A tyrosine, flanked by charged loop residues and hydrophobic side chains, began the strand at the center of the binding site on the UBX domain of mouse Tether containing UBX domain for GLUT4.

Target sequence: ERYPKVALRVLFPDRYILQGFFRPSETVGDLRDFVRSHLGNPELSFYLFIAPPKMVLDDHTLTLFQANLFPAALVHF

Starting minibinder, 93 residues: HRRAAAVMDDGRERRYELREEGGRVRVTFRVTERPPSAPSGEDREVEGSREIDPDREPELLRAAEAVLDAAAAGDARAARRAERRFVSLAIRR

Structure prediction before any mutation:
């Protein structure tokens, strides 16, 4: 059986790339939690955005589908 | 040229690879994890990767090698500690 998946690749400014596969019903908040859990410092403040045009992912309640990240997106740290 | 190792941590395999190509080194971490928002959910496949310039980033290369050394020794706890250190050096904000 096939499940719809969202392939999210998070680009860090120091050339680190973190990729994960998500369900479209997961939220922007879930994406942020995923990123935080993979940082060396989990208390680091950060924001995520997509571009172009630059749009900060600041509504943590949006699903990944609602945030236009389905079926794949490149997200900037 | 290429070095790979794996450990079992909390019932899940963590795989690590160093690959040399054209004077550069690429480190790749591959793991599956259970998303906290999906209590009966599927594991999420995760990959982290970083290209290292050994001439400009010798400390980062040594940190990557420490991950592989610990994993090859079968020491999952040491591999996890080394992995966290590697990420902290790889992401400087």
């Amino acid at each position: 059986e096939r499940y719809p998946k969202v392939a999210l690749r998070v680009l860090f400014p120091d050339r680190y790339i973190l990729q994960g596969f998500f369900r479209p019903s997961e939220t922007v908040g879930d994406l942020r939690d995923f990123v935080r859990s993979h940082l060396g410092n989990p208390e680091l403040s950060f924001y995520l955005f997509i571009a172009p045009p630059k749009m900060v992912l600041d509504d943590h309640t949006l699903t990944l589908f609602q945030a236009n990240l389905f079926p794949a997106a490149l997200v900037h740290f | 040229h290429r070095r790979a190792a794996a450990v079992m941590d909390d019932g899940r395999e963590r795989r690590y690879e160093l690959r040399e190509e054209g004077g550069r080194v690429r480190v790749t971490f591959r793991v599956t994890e259970r998303p906290p928002s999906a209590p009966s959910g599927e594991d999420r496949e995760v990959e982290g990767s970083r290209e290292i310039d050994p001439d400009r980033e010798p400390e980062l290369l040594r940190a990557a090698e420490a991950v592989l050394d610990a994993a090859a020794a079968g020491d999952a706890r040491a591999a996890r500690r080394a992995e966290r250190r590697f990420v902290s050096l790889a992401i400087r904000r």

All structures were predicted, and each outcome came from comparing computed assessments of the interface, not from measurement.

Initially, the binder's fourth strand paired with the target's strand, binder E45, E47 and S49 making backbone hydrogen bonds to target F21, Q19 and I17. The binder's second helix lay against target F12, Y16, L39 and G40. Each round modified the best design so far, called the reference, and was compared with it.

In round 1, E42->R with I91->L raised predicted affinity and gave a new reference. Binder loop residue 42 lost its salt bridge to target K5 but stayed against Y3. In the second helix, L91 retained target F12 and Y16 and also reached D14, which gained a salt bridge from binder R93. Neither substitution could be credited separately.

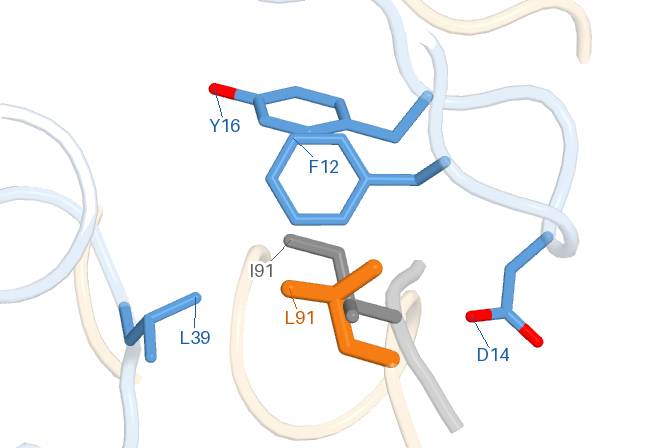
I91->L, with the old side chain in gray, the new in orange, and target F12, D14, Y16 and L39 in blue. Throughout, dashed lines are the polar contacts of just the one model drawn; the text follows the consensus of the predictions, so the two can differ.

Round 2 paired P35->I with S49->T and left the modelled interaction about the same, so the reference stood. Binder loop residue 35 only grazed the target in either form. T49 preserved the bond to target I17, which is made by the backbone and needs no particular side chain.

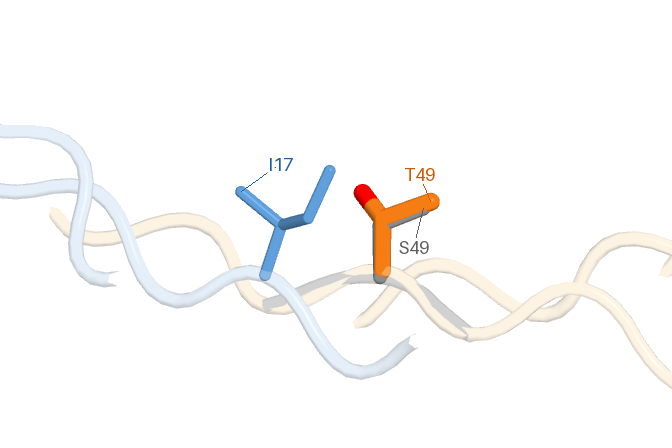
S49->T beside target I17.

S37->K, R44->F and R93->M, in round 3, were heavily disfavored by the calculation and discarded. Binder loop residues S37 and R93 had bonded to target E26 and D14. On the fourth strand, R44 had rested against target F21, F22 and F34, hydrogen-bonded to the F21 backbone and formed a salt bridge with E26. Phenylalanine can supply neither polar interaction, a plausible cause, but the variant could not be placed reliably enough to check.

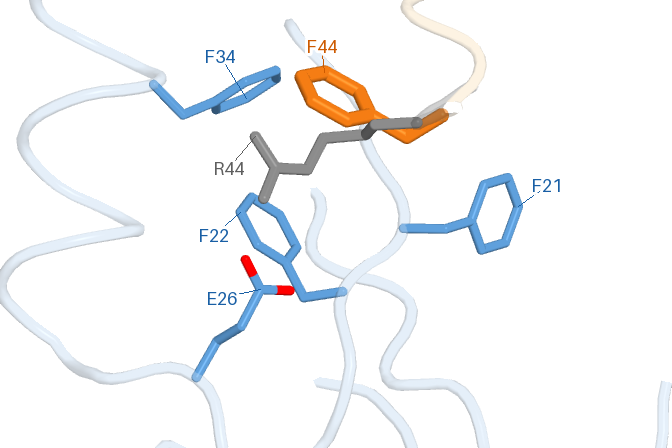
R44->F with target F21, F22, E26 and F34.

The round 4 variant, R50->H with A90->R, underperformed in silico and was dropped. On the binder's fourth strand, histidine lost the arginine's hydrogen bond to the target D14 backbone and its packing against R15. Helical R90 gained a salt bridge to target D14, but hydrogen bonds to target H38 and E26 disappeared elsewhere. The losses apparently outweighed the gains.

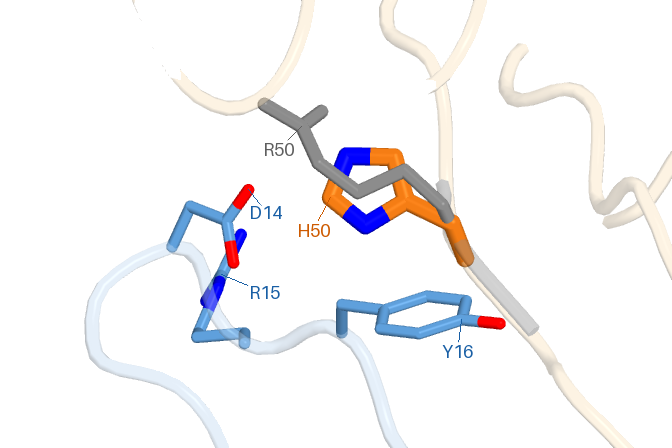
R50->H with target D14, R15 and Y16.

Round 5 tested R42->W alone, which was predicted to be tolerated, without benefit, and was not kept. The tryptophan left target Y3 for F21, F22 and R23, while binder S37, V46 and V87 lost contacts. The new aromatic packing seemed to amount to an even trade.

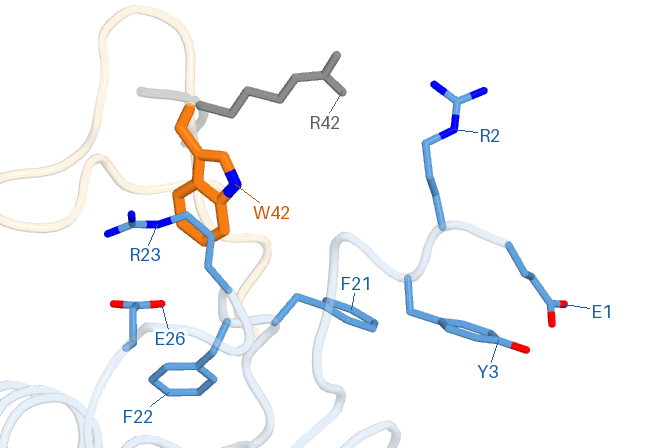
R42->W with target residues including Y3, F21, F22 and R23.

With S49->M, E51->Y and R93->W in round 6, predicted affinity hardly moved, and the reference remained. Both strand positions on the binder kept their earlier roles. The terminal tryptophan gave up the salt bridge to target D14 to lie against F12, P13, L44 and F77, with backbone bonds to G40 and N41. A broader footprint thus did not guarantee a better prediction.

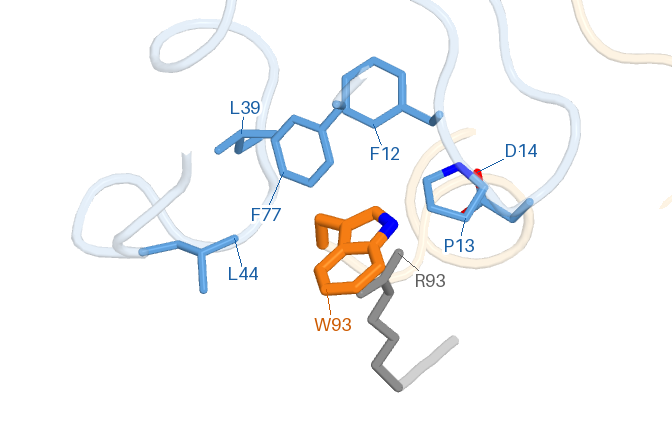
R93->W, with the old binder laid onto the new pose, among target F12, P13, D14, L39, L44 and F77.

V87->L, in round 7, was neutral in the calculation and was not adopted. This residue of the binder's second helix switched from target L39 to Y16, exchanging one hydrophobic partner for another. Elsewhere, a salt bridge to target E1 appeared and one to R15 vanished.

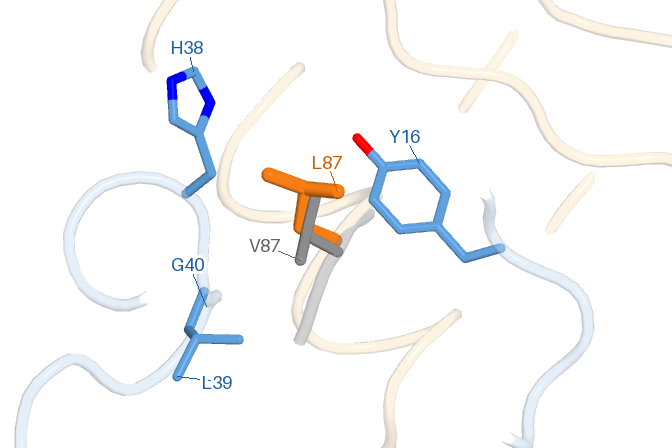
V87->L with target Y16, H38, L39 and G40.

Round 8 combined A6->V, E20->P and S49->T, and the modelled interaction became slightly stronger, so all three entered the reference. Positions 6 and 20, on the binder's first and second strands, had no persistent contact with the target, and T49 kept the backbone bond to target I17. The contacts did not explain the small gain.

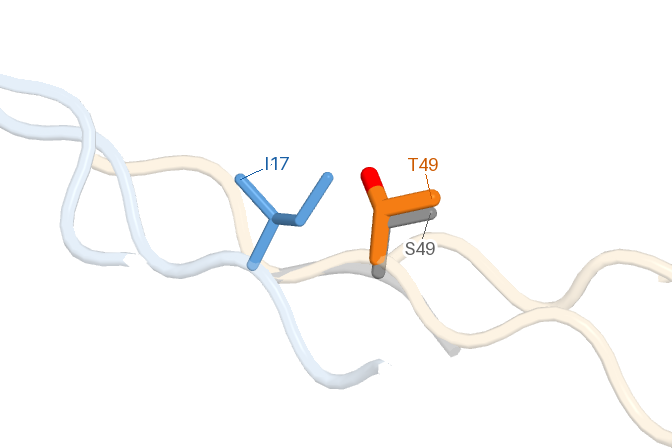
S49->T next to target I17.

In round 9, R42->I, V46->T and R93->N were together predicted to be damaging and were rejected. Binder R42, by now salt-bridged to target E1 and touching Y3, gave way to an isoleucine against R23. On the fourth strand, the more polar T46 kept target F34 but lost H38, while binder residue 93 remained marginal. Either loss could have contributed.

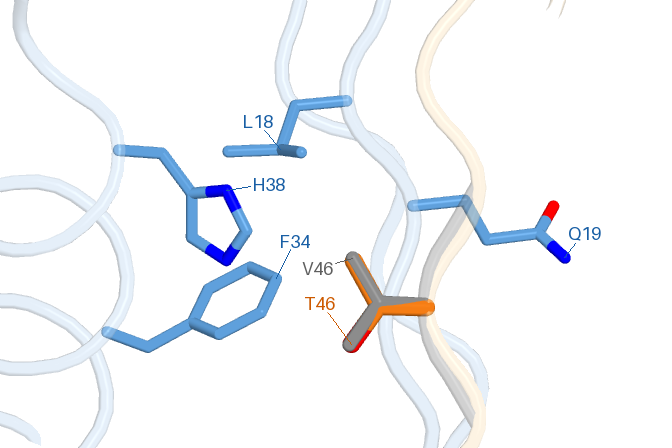
V46->T with target L18, Q19, F34 and H38.

Round 10 restored two starting residues through R42->E and L91->I, and predicted affinity was lower. Binder E42 formed salt bridges with target K5 and R23, and I91 still met F12 and Y16, but contacts with target E26 and R15 were lost elsewhere. The result agreed with round 1, and R42 and L91 stayed.

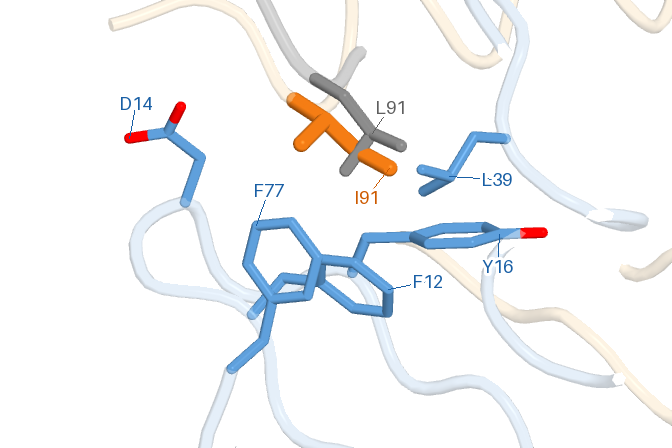
L91->I with target F12, D14, Y16, L39 and F77.

The calculation neither favored nor disfavored R19->E with T49->S in round 11, leaving the reference in place. Binder residue 19, on the second strand, had no lasting target partner, and serine bonded to the target I17 backbone just as threonine had.

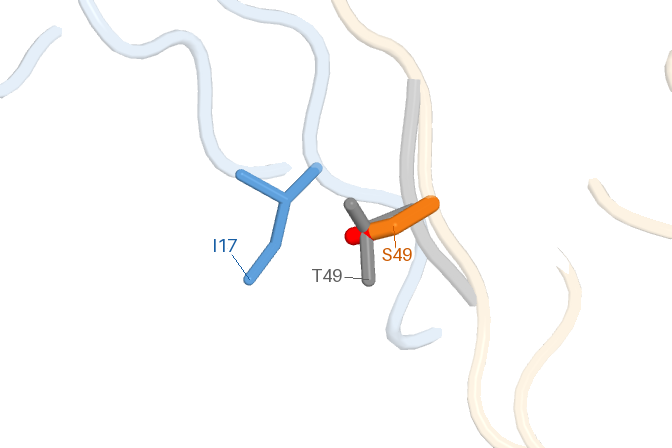
T49->S beside target I17.

Round 12 introduced E45->V, E57->D and V87->I, which matched the reference in silico and were set aside. Binder V45 kept both the backbone bond and the packing with target F21, and I87 settled against Y16. The shorter loop residue D57 lost its salt bridge to target R15, but binder E51 formed one instead, perhaps compensating.

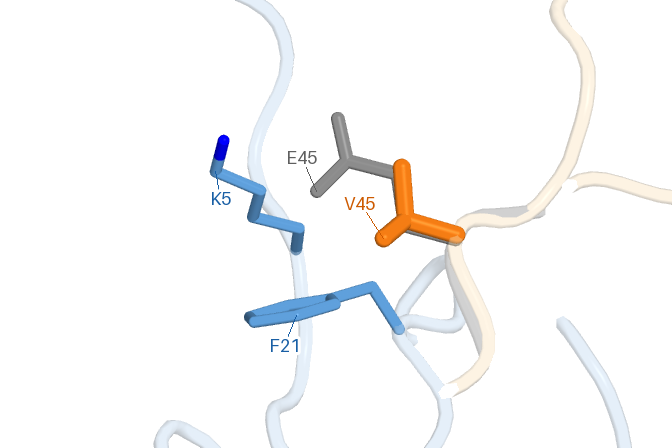
E45->V with target K5 and F21.

After R44->F and L91->E in round 13, the modelled interaction was far weaker, and both were abandoned. No dependable arrangement of the complex emerged. The pair removed the arginine that bonded to target F21 and E26 and put a charge where leucine had met the rings of F12 and Y16. Both seemed costly, although neither was tested alone.

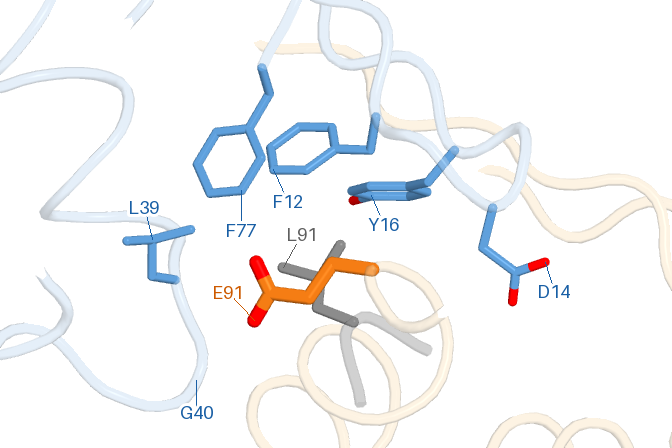
L91->E with target residues including F12, D14, Y16 and L39.

G48->I, the sole substitution of round 14, was predicted to be advantageous and joined the reference. The glycine, on the binder's fourth strand, had only brushed target Y16, I17 and L18, whereas isoleucine packed against Y16 and L18. It probably covered hydrophobic surface that glycine, lacking a side chain, had left open. Binder A90 also reached target Y16, and binder E45 formed a salt bridge with target K5.

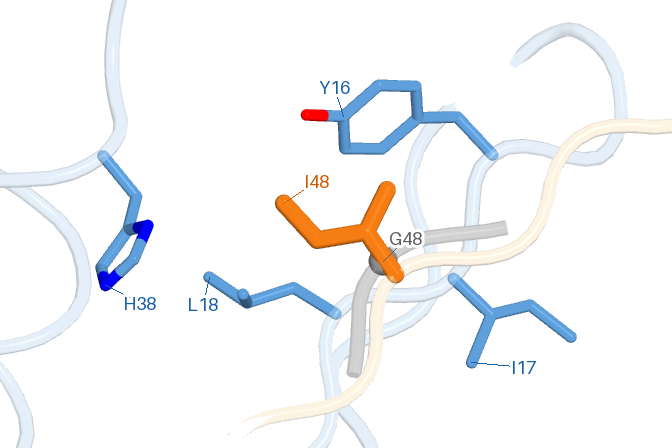
G48->I with target Y16, I17, L18 and H38.

In round 15, D10->N and E21->R left predicted affinity essentially unchanged and were not retained. These binder positions, in a loop and the second strand, made no consistent contact with the target before or after.

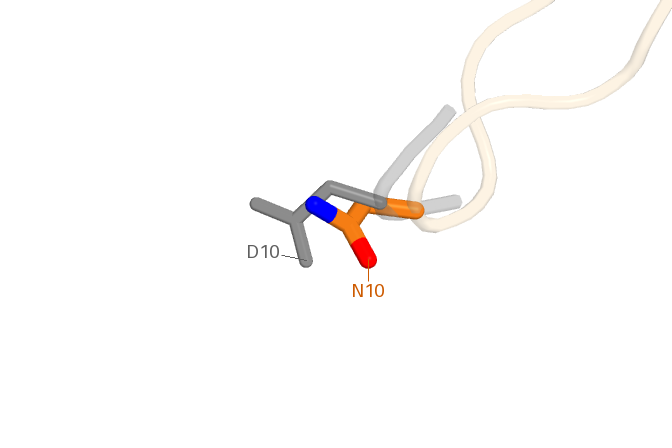
D10->N, with no target residue near enough to draw.

P35->I with R84->E, in round 16, outperformed the reference in silico and replaced it. Binder I35 only skimmed target E26, and position 84 in the second helix had no stable target contact in either form. The contacts offered no clear explanation, and I35 had brought no gain alongside T49 in round 2.

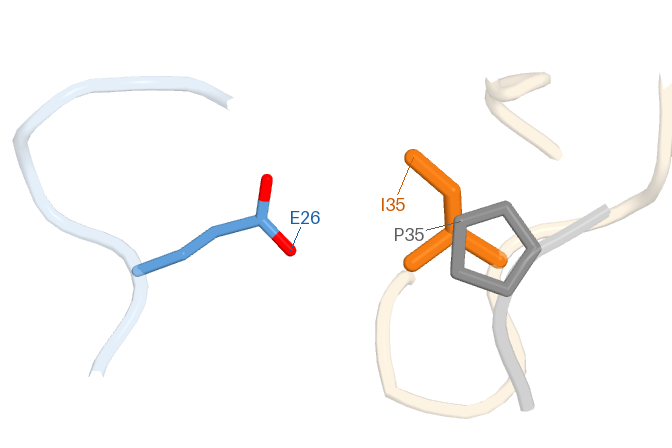
P35->I near target E26.

This design was the best overall, with far higher predicted affinity than the start and a confidently modelled interface. It carried A6->V, E20->P, P35->I, E42->R, G48->I, S49->T, R84->E and I91->L.

Final sequence: HRRAAVVMDDGRERRYELRPEGGRVRVTFRVTERIPSAPSGRDREVEITREIDPDREPELLRAAEAVLDAAAAGDARAARRAEERFVSLALRR

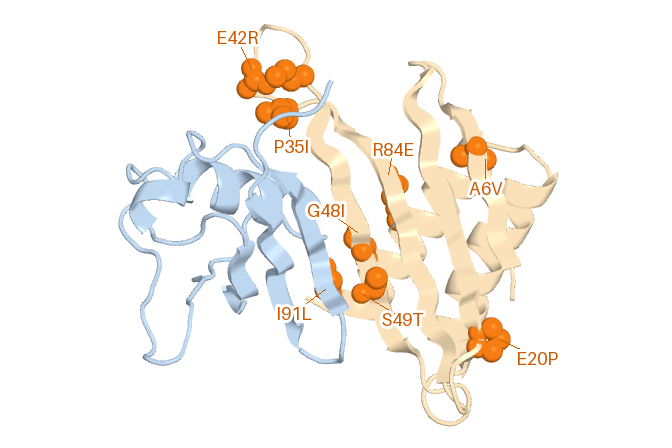
The final complex, with the target in pale blue, the binder in pale orange, and side chains that differ from the start as orange spheres.

The predictions favored a binder strand paired with target I17, Q19 and F21 through the backbone of positions 49, 47 and 45, with latitude in the side chains at 45 and 49. Around target Y16 they favored aliphatic binder residues: isoleucine at 48, the only gain traced to a single substitution, and leucine at 91, which was preferred together with arginine at 42. They also favored keeping binder R44 against target F21, F22, F34 and E26, binder V46 against target F34, and binder R50 bonded to the target D14 backbone, although this evidence came from combined substitutions. Extra aromatic bulk at binder position 42 or 93 brought no predicted benefit. The combinations to avoid were those with threonine at 46 or histidine at 50 and, above all, those with phenylalanine at 44, including the one that placed a charge at 91.